Computational notebook: nanobody substitutions against a DUF2250 domain-containing protein

The target was a bacterial DUF2250 domain-containing protein, and the sequence used may be only one domain of it. The binder was a nanobody of 125 residues. Both chains are numbered sequentially from their first residue, not by an antibody scheme.

Target sequence: MKTLPWNILDEKDWKILKDLYAHAPDCAKFLSRRLRFELGDTMERLRKLENLGFLERIEGRFLKKKGLKRPKHMNHTYYELTRSCRLYLRKDLFKKD

Starting design: EVQLVESGGGLVQPGGSLRLSCAASGFTLSGYVTAWFRQAPGKEREGVSGILSIFGITYYADSVKGRFTISSDNAKNTVYLQMNSLRPEDTAVYYCARRPVGPRRGMSPEYFDYWGKGTLVTVSS

Predicted complex (target, then binder):
């Protein structure tokens, strides 16, 4: 299983992860409004968090199941925590090797 | 400079309660697990409870589950340990410590990079 690079996250990255951990999947437009971040910075951070393995885009085959619409713009692309991220937070945070 | 300052220790009768505070300065709680350890005379330091405050994810040692509650106040950058139904075996110096989030680090003391000086809790009939 890929080890997530938690050590390189800054405070805004953590707030994005917290929001997506606590709430339904979301996009840059609504995340930036809720967190009072700039939209462009939020889009950039979501892409970074996806590339690092913390987030994944919700694929079209799952959008309807989650009650979401197909995005028309990149700032409306929906993201959620990856399984690796969720498992670490739920099971591994306080477990040792 | 990173500091962790514990307070709230004291003498209490069995069945009583205490609330410990750990005031953090020099860092924000984000990105860190903050935890309580304790050490009784002649014993090894043991993990009691931990919290990743930004997510509200907590840990409790089996010996304290149901009696102790860890919480945080992010505005005050402070972590609390509410200790209820105290027993003589809870007598120890209680330490606050922090570690970064990281793979499978648990409550192993070697991963905790900053420690407070401790606060004494005595539970005596």
């Amino acid at each position: 299983m890929k080890t997530l690079p938690w050590n390189i996250l800054d405070e805004k990255d953590w707030k994005i992860l917290k929001d997506l951990y606590a709430h339904a999947p979301d996009c840059a437009k609504f995340l930036s409004r809720r967190l009072r971040f700039e939209l462009g910075d939020t889009m950039e951070r979501l892409r970074k968090l996806e590339n690092l393995g913390f987030l994944e885009r919700i694929e079209g085959r799952f959008l309807k199941k989650k009650g979401l619409k197909r995005p028309k713009h990149m700032n409306h692309t929906y993201y959620e925590l990856t399984r690796s991220c969720r498992l670490y937070l739920r099971k591994d945070l306080f477990k040792k090797d | 400079e990173v500091q962790l300052v514990e307070s709230g220790g004291g003498l209490v009768q069995p069945g009583g309660s205490l609330r410990l505070s750990c005031a953090a300065s020099g860092f924000t709680l984000s990105g860190y697990v903050t935890a309580w350890f304790r050490q009784a005379p002649g014993k090894e330091r043991e993990g009691v409870s931990g919290i990743l405050s930004i997510f509200g994810i907590t840990y409790y040692a089996d010996s304290v589950k149901g009696r102790f509650t860890i919480s945080s106040d992010n505005a005050k950058n402070t972590v609390y340990l509410q200790m209820n139904s105290l027993r003589p075996e809870d007598t120890a110096v209680y330490y606050c410590a922090r570690r970064p989030v990281g793979p499978r680090r648990g409550m192993s003391p070697e991963y905790f990079d900053y420690w407070g000086k401790g606060t004494l809790v005595t539970v005596s009939s």

The starting design sat against a largely greasy patch of the target with charged residues at its edge. From CDR2, the binder's Ile54 and Phe55 covered the target's Trp14 and Lys18, with Phe55 also reaching Leu17, Tyr21 and Leu89. Leu52 and Ile57 met the target's Leu93, and Tyr59 met Phe94. In CDR1, Val33 rested against Leu93 and Phe94. In CDR3, Val101 sat among the target's Trp6, Trp14, Tyr88 and Leu93, Arg99 hydrogen-bonded to the backbone of Leu93, and Arg104 formed salt bridges with Asp92 and Asp97. Structures and effects alike were computed, not measured: each effect came from comparing how a structure prediction model rated the interfaces.

1. Mutant 1 carried the substitutions T28I in CDR1 and R99Y in CDR3. The grip of the T28I, R99Y variant on the target was predicted to loosen greatly, and the starting design remained the running best. Before the change, the binder's Thr28 only brushed the target's Glu11, while Arg99 hydrogen-bonded to the backbone of Leu93. The model settled on no reliable pose for the mutant, so its new contacts could not be read. Tyrosine, uncharged and with a single hydroxyl, may have been a poor stand-in for arginine at that bond.

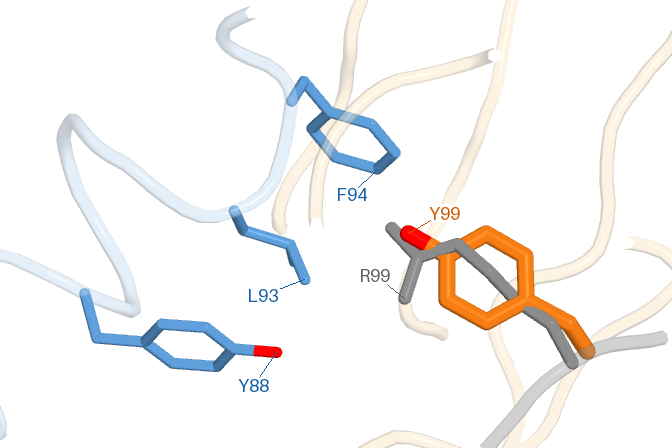
Close-up of R99Y, with the old side chain in gray, the new one in orange and the target's Tyr88, Leu93 and Phe94 in blue. Dashes in these pictures mark polar contacts in a single prediction; the description keeps to bonds found in a majority of the models.

2. Mutant 2 carried F55L and I57M in CDR2 with V101L and P103S in CDR3. Versus the running best, this combination was predicted to bind worse, and it was set aside. Leu55 kept the target's Trp14 and Leu89 but lost Leu17, Lys18 and Tyr21. Met57 kept only Leu93, and Leu101 kept Trp6 and Trp14 but not Tyr88 or Leu93. Ser103 gave up Thr3 for a faint touch on Asp97. Elsewhere, the binder's Val33 and Leu52 came off Leu93, although Arg105 moved onto it. The overall loss of nonpolar contact probably mattered, but the four substitutions cannot be separated.

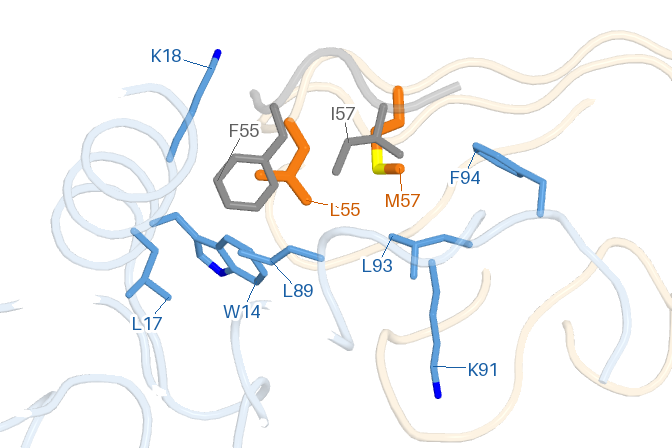
Close-up of F55L and I57M, with the target's Trp14, Leu17, Lys18, Leu89, Lys91, Leu93 and Phe94.

3. Mutant 3 carried T28Y in CDR1, L52T and F55M in CDR2, and R99E in CDR3. The variant was thought to leave this binder far less able to bind the target, so the starting design still stood. The old Leu52 had rested on the target's Leu93, Phe55 had covered a broad nonpolar area, and Arg99 had held the backbone of Leu93. No trustworthy pose emerged to show what replaced them. R99E reverses the side chain's charge, which may have cost that hydrogen bond, though any of the four could have contributed.

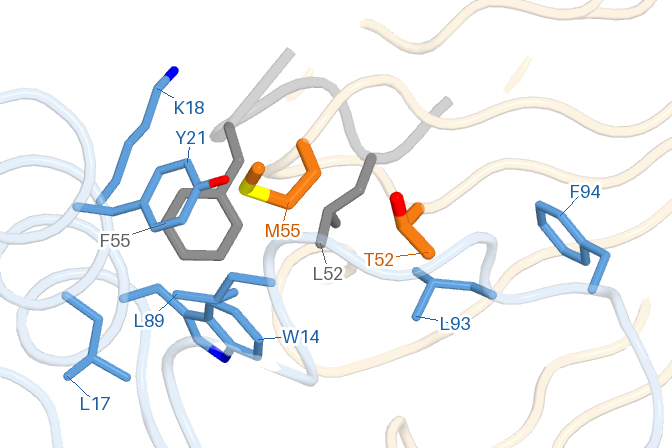
Close-up of F55M and L52T, with the target's Trp14, Leu17, Lys18, Tyr21, Leu89, Leu93 and Phe94.

4. Mutant 4 carried a single substitution, L29S in CDR1. The grip of the L29S variant on the target was predicted to tighten, and it became the running best. Neither Leu29 nor Ser29 made a steady contact with the target, so the edited side chain does not explain the gain directly. Nearby, the binder's Ser30 came to rest on the target's Trp14. In CDR3, Arg105 took up a salt bridge with Asp92 as Arg104 let go of the same residue. These shifts may be part of the reason.

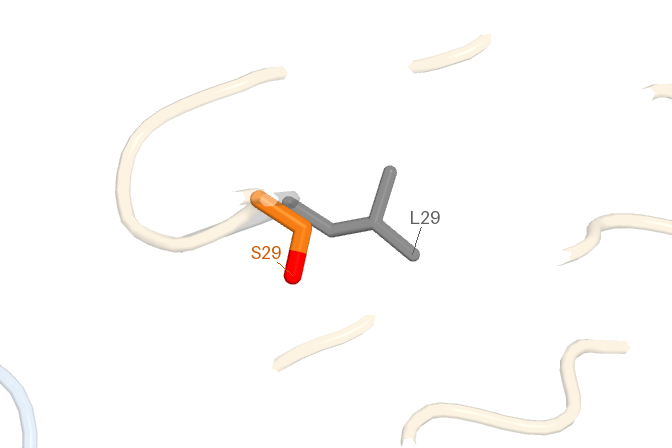
Close-up of L29S, where no target residue is close enough to be drawn.

5. Mutant 5 added S30F in CDR1, L52H and I57T in CDR2, and Y111F in CDR3. Versus the running best, the combination was predicted to bind worse, so L29S alone was kept. Ser30 had hydrogen-bonded to the target's Glu11 and rested on Trp14. Phe30 instead lay against Asp10 and Glu11, with backbone hydrogen bonds to Leu9 and Trp14. His52 kept Leu93 and added Trp14, while Thr57 exchanged Tyr21, Leu89 and Leu93 for Phe94. Phe111 lost a faint touch on Asp97. The binder's Arg105 also lost its salt bridge with Asp92 and came near Lys91, a like charge, which may have weakened the fit.

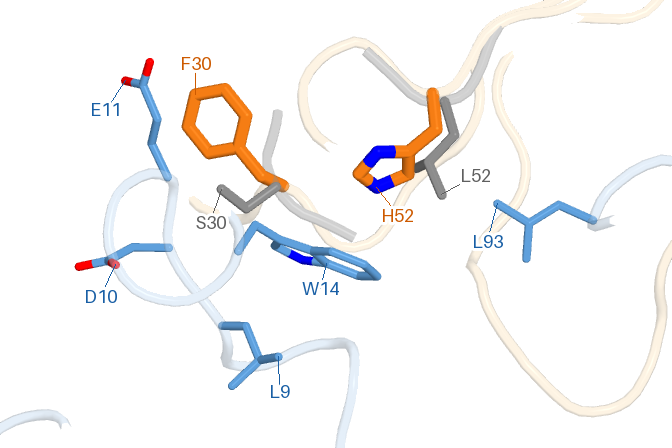
Close-up of S30F and L52H, the old binder laid onto the new pose, with the target's Leu9, Asp10, Glu11, Trp14 and Leu93.

6. Mutant 6 carried F55L in CDR2 and S108R in CDR3. The variant was thought to leave this binder better able to bind the target, and both substitutions joined L29S in the running best. Leu55 gave up the target's Trp14 and Leu17 but stayed against Lys18, Tyr21 and Leu89. Ser108 had made no steady contact, whereas Arg108 packed against Asp97 and formed a salt bridge with it. That pairing of opposite charges is a likely source of the gain, but the two substitutions were not tested apart.

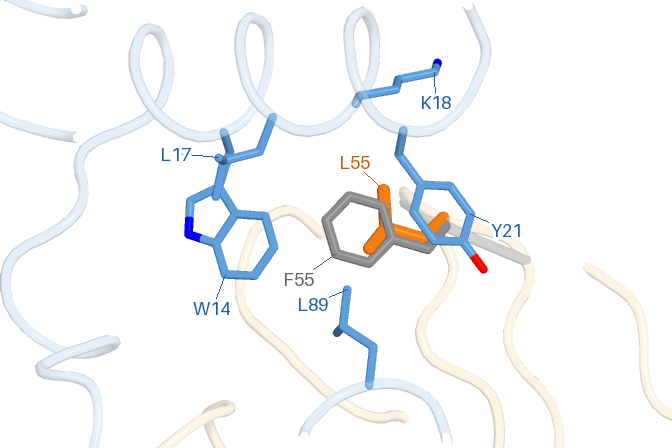
Close-up of F55L, with the target's Trp14, Leu17, Lys18, Tyr21 and Leu89.

7. Mutant 7 carried G56D in CDR2 and M107L in CDR3. The grip of the G56D, M107L variant on the target was predicted neither to tighten nor to loosen appreciably, and the running best was left unchanged. Position 56 made no steady contact with the target as glycine or as aspartate. Met107 and Leu107 both packed against Phe94. Leucine, like methionine, is nonpolar, so it probably served the aromatic ring about equally well.

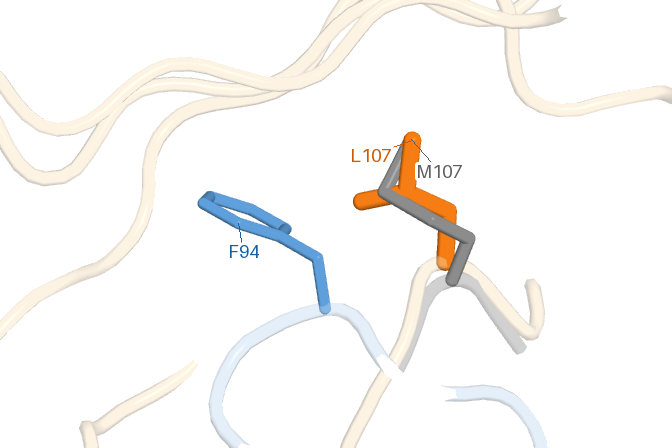
Close-up of M107L, with the target's Phe94.

8. Mutant 8 carried T28K and G31I in CDR1, L52A in CDR2 and R99M in CDR3. Versus the running best, it was predicted to bind far worse, and none of the four was kept. Thr28 had by then formed a hydrogen bond to the target's Glu11, Gly31 lightly touched Trp14, Leu52 rested on Leu93, and Arg99 held that residue's backbone. The mutant's own pose was too uncertain to interpret. Methionine is poorly suited to replacing arginine's hydrogen bond, which may be one cause among several.

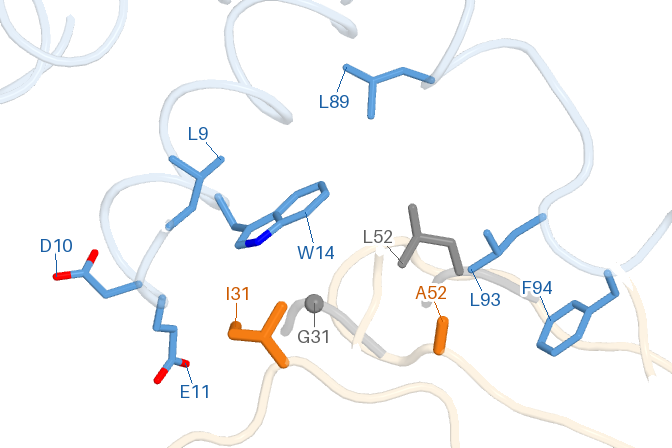
Close-up of L52A and G31I, with the target's Leu9, Asp10, Glu11, Trp14, Leu89, Leu93 and Phe94.

9. Mutant 9 carried I51F in CDR2 and R108S in CDR3, the latter restoring the starting residue. The variant was thought to leave this binder far less able to bind the target, and the running best held. Position 51 made only slight contact with the target's Phe94 before and after. Ser108 lost both the packing and the salt bridge that Arg108 had made with Asp97. Losing that charge pair may explain part of the drop, but I51F was changed at the same time and its share is unknown.

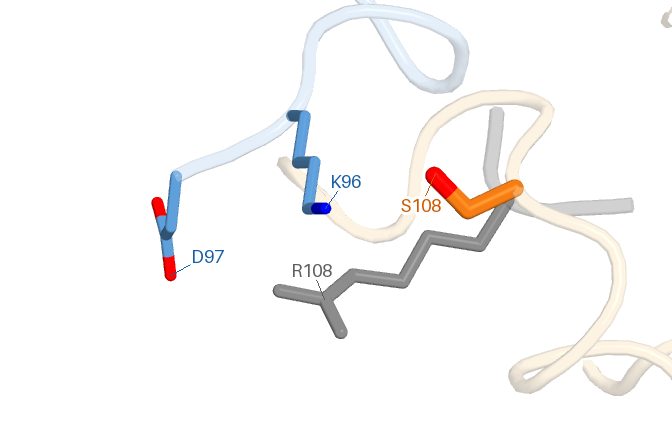
Close-up of R108S, with the target's Lys96 and Asp97.

10. Mutant 10 carried G31L in CDR1, G50V in CDR2, and V101N and G102Y in CDR3. The grip of this variant on the target was predicted to loosen greatly, and the running best stayed as it was. Val101 had packed among the target's Trp6, Trp14, Tyr88 and Leu93, and the backbone of Gly102 had hydrogen-bonded to Tyr88. Gly31 and Gly50 had touched the target only lightly. No dependable pose was produced. Asparagine would place a polar side chain in Val101's nonpolar surroundings, a plausible but unisolated reason.

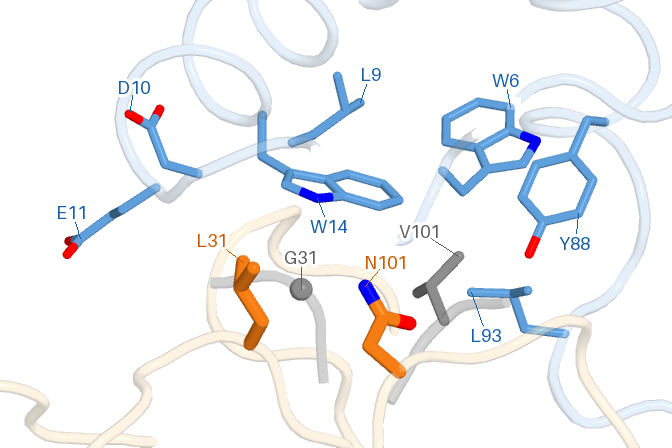
Close-up of V101N and G31L, with the target's Trp6, Leu9, Asp10, Glu11, Trp14, Tyr88 and Leu93.

11. Mutant 11 carried G56D in CDR2 with R105S, M107L and E110S in CDR3. Versus the running best, it was predicted to bind better, and all four substitutions were carried forward. Arg105 had paired with the target's Asp92 but sat near the like-charged Lys95. Ser105 packed on Tyr88 and Leu93 and hydrogen-bonded to the backbone of Asp92. Leu107 stayed on Phe94, while positions 56 and 110 made no steady contact. Relief of the repulsion near Lys95 may have helped. Since G56D and M107L together had changed little, the gain probably depended on R105S, E110S or the combination.

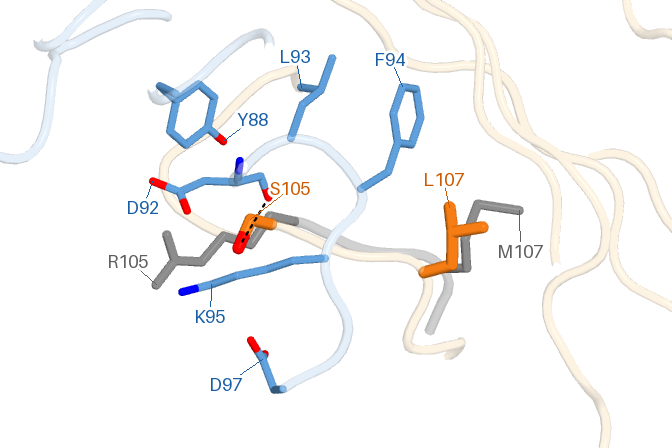
Close-up of R105S and M107L, with the target's Tyr88, Asp92, Leu93, Phe94, Lys95 and Asp97.

12. Mutant 12 carried S30D in CDR1 and V101P, S105R and G106S in CDR3. The variant was thought to leave this binder far less able to bind the target, so the running best was retained. Ser30 had hydrogen-bonded to the target's Glu11, and Val101 had packed on Trp6 and Trp14 while its backbone bonded to Tyr88. Ser105 had held Asp92's backbone, and Gly106 had shared a backbone hydrogen bond with Leu93. The model gave no pose firm enough to trace these contacts. Aspartate facing Glu11 would bring like charges together, perhaps one of several problems.

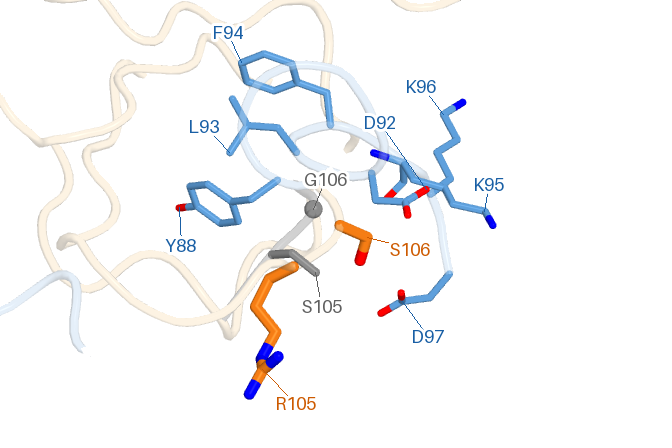
Close-up of S105R and G106S, with the target's Tyr88, Asp92, Leu93, Phe94, Lys95, Lys96 and Asp97.

13. Mutant 13 carried only I54W in CDR2. The grip of the I54W variant on the target was predicted to loosen greatly, and isoleucine was kept. Ile54 had packed against the target's Trp14 and Lys18. With tryptophan there, the model no longer placed the binder with any certainty. Tryptophan is also nonpolar but much larger, so its bulk may not have fitted this site.

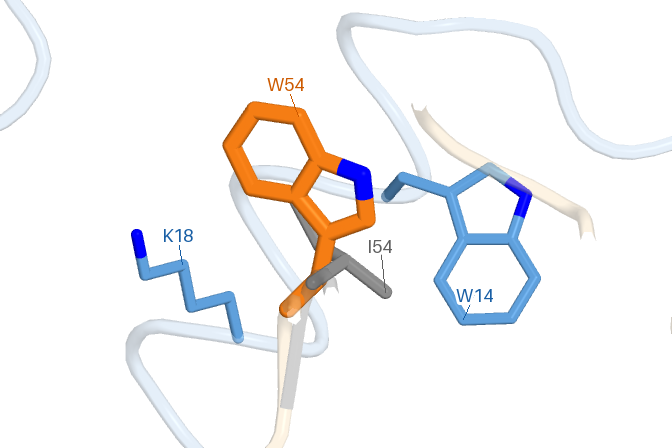
Close-up of I54W, the variant laid onto the earlier design's pose, with the target's Trp14 and Lys18.

14. Mutant 14 carried L52I, I57T and Y59H in CDR2 and L107R in CDR3. Versus the running best, it was predicted to bind far worse, and all four were dropped. Ile52 still met the target's Leu93, but Thr57 lost Tyr21 and Leu89. His59 kept Phe94 and gained a hydrogen bond to Asp92. Arg107 kept Phe94 and added contacts with Lys95 and Lys96, while the binder's Ser30 lost Glu11 and Trp14. Arginine beside two lysines may have been unfavorable despite the extra contacts, though the substitutions came together.

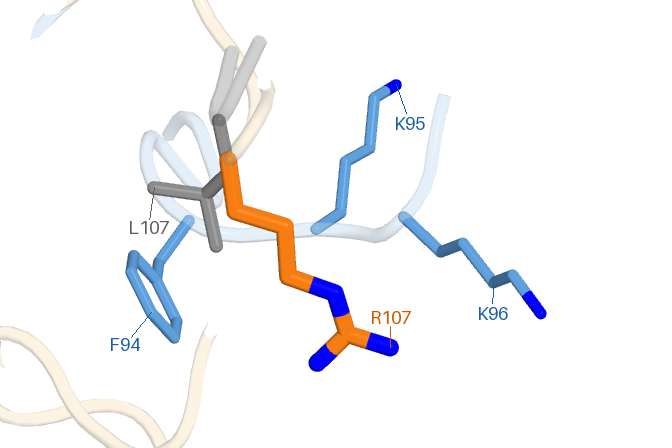
Close-up of L107R, with the target's Phe94, Lys95 and Lys96.

15. Mutant 15 carried R99S, G102L, R104K and S105R, all in CDR3. The variant was thought to leave this binder far less able to bind the target, and the running best did not change. Arg99 had hydrogen-bonded to the backbone of the target's Leu93, and Ser105 to that of Asp92. Gly102 and Arg104 had made only slight contacts, both including Tyr88. Again the pose was too unsure to show replacements. Serine is much shorter than arginine and may not have reached position 99's partner, but no single substitution can be blamed.

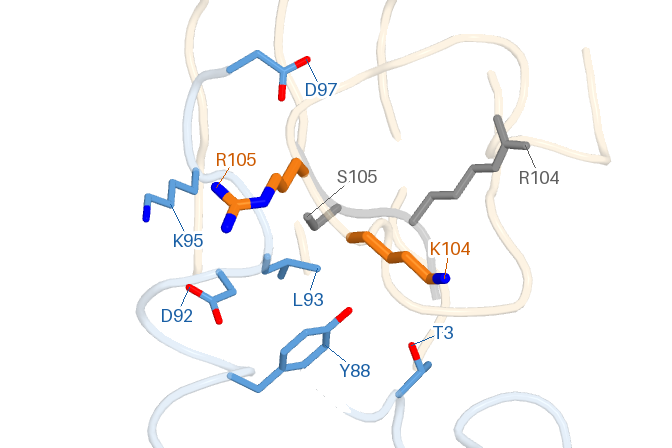
Close-up of S105R and R104K, with the target's Thr3, Tyr88, Asp92, Leu93, Lys95 and Asp97.

16. Mutant 16 carried L55D in CDR2 and Y111E in CDR3. The grip of the L55D, Y111E variant on the target was predicted to loosen, and neither substitution was kept. Leu55 had packed on the target's Lys18, Tyr21 and Leu89. Asp55 instead hydrogen-bonded to Tyr21 and formed salt bridges with Arg86 and Arg90, as the whole binder shifted. Tyr111 had bonded to and packed on Asp97, and Glu111 lost both contacts. Ser30 also came away from Glu11 and Trp14. Glutamate's like charge to Asp97 may have contributed, so the new salt bridges did not make up the loss.

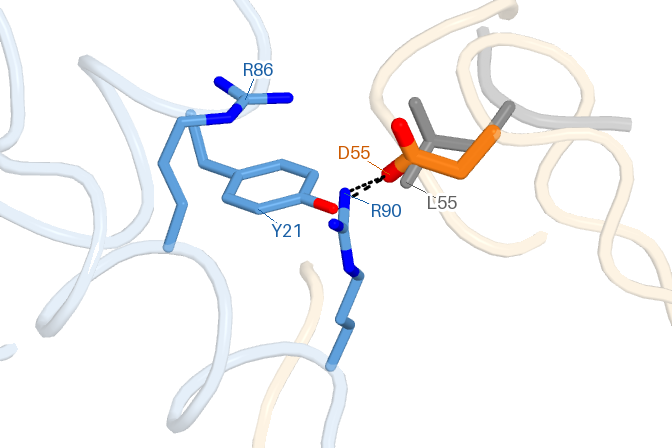
Close-up of L55D, the old binder laid onto the new pose, with the target's Tyr21, Arg86 and Arg90.

17. Mutant 17 carried only I57R in CDR2. Versus the running best, I57R was predicted to bind far worse, and isoleucine stayed. Ile57 had packed on the target's Tyr21 and Leu89. Arg57 lost that packing and hydrogen-bonded to the backbones of Leu89 and Lys91. The binder's Asp56 gained a salt bridge with Lys18, but Ser30 lost Glu11 and Trp14. A charged side chain was probably a poor replacement for a nonpolar one here, even with new polar contacts.

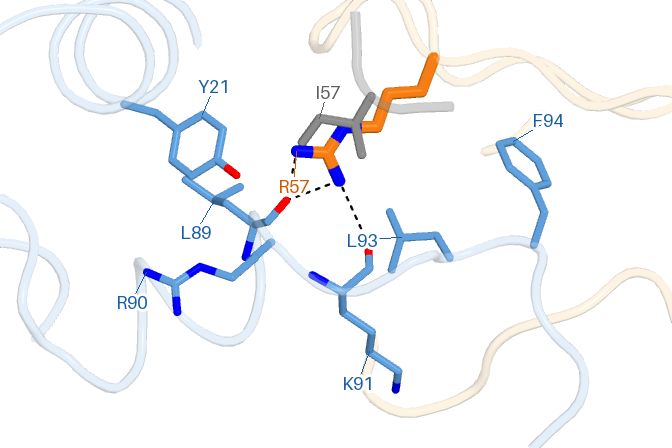
Close-up of I57R, with the target's Tyr21, Leu89, Arg90, Lys91, Leu93 and Phe94.

18. Mutant 18 carried T28Y in CDR1, I54D in CDR2, and V101I and G102M in CDR3. The variant was thought to leave this binder far less able to bind the target, and the running best was unchanged. Ile54 had packed on the target's Trp14 and Lys18, and Val101 on Trp6 and Trp14. Thr28 and Gly102 had made only slight contacts. The model could not place this mutant reliably. Aspartate would put a charge where Ile54 had met Trp14's nonpolar surface, which may have hurt, although the other three changes remain possible causes.

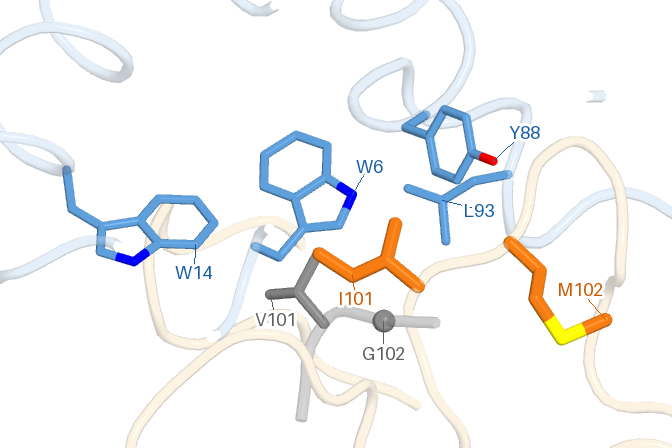
Close-up of V101I and G102M, with the target's Trp6, Trp14, Tyr88 and Leu93.

The overall best was therefore Mutant 11, predicted to bind far better than the starting design. It combined L29S, F55L, G56D, R105S, M107L, S108R and E110S.

Final design: EVQLVESGGGLVQPGGSLRLSCAASGFTSSGYVTAWFRQAPGKEREGVSGILSILDITYYADSVKGRFTISSDNAKNTVYLQMNSLRPEDTAVYYCARRPVGPRSGLRPSYFDYWGKGTLVTVSS

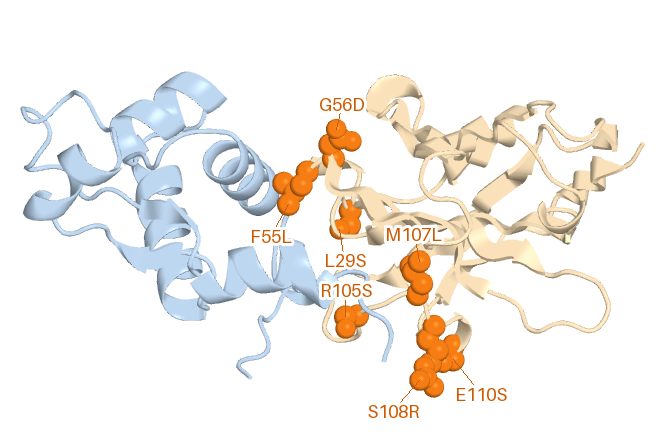
The whole final complex, with the target in pale blue, the binder in pale orange and the side chains that differ from the start as orange spheres.

What this target wants from a binder, as far as the predictions go, is a nonpolar CDR2 surface joined to a CDR3 that bonds to the end of the target's last helix. The clearest evidence is at positions 54 and 57, where single substitutions were tested. The predictions favor isoleucine at both: Ile54 against the target's Trp14 and Lys18, and Ile57 against Tyr21 and Leu89. Tryptophan at 54 and arginine at 57 were each strongly disfavored. At position 55, leucine worked within the best design, while aspartate appeared only in a weaker pair. Leu52 on Leu93, and Val33 and Tyr59 near Phe94, complete this surface.

In CDR3, the predictions favor keeping Arg99, which bonds to the backbone of Leu93, and a small nonpolar Val101 near Trp6 and Trp14. Every replacement at these two positions fared worse, but always alongside other changes. Gly102 and Gly106 carry the same caution. Ser105 suits the stretch by Tyr88, Asp92 and Leu93, and a nonpolar residue at 107 suits Phe94. Near Asp97, Tyr111 and a positive charge at 108 look useful, though the benefit of Arg108 was never isolated.

In CDR1, Ser30 can hold Glu11 and Trp14, and L29S helped on its own without a direct contact to explain it. The things to avoid are charge or excess bulk in the nonpolar CDR2 contacts, added positive charge beside Lys95 and Lys96, and negative charge facing Glu11 or Asp97. The last two remain inferences from combined changes. New hydrogen bonds or salt bridges did not reliably compensate for lost nonpolar packing.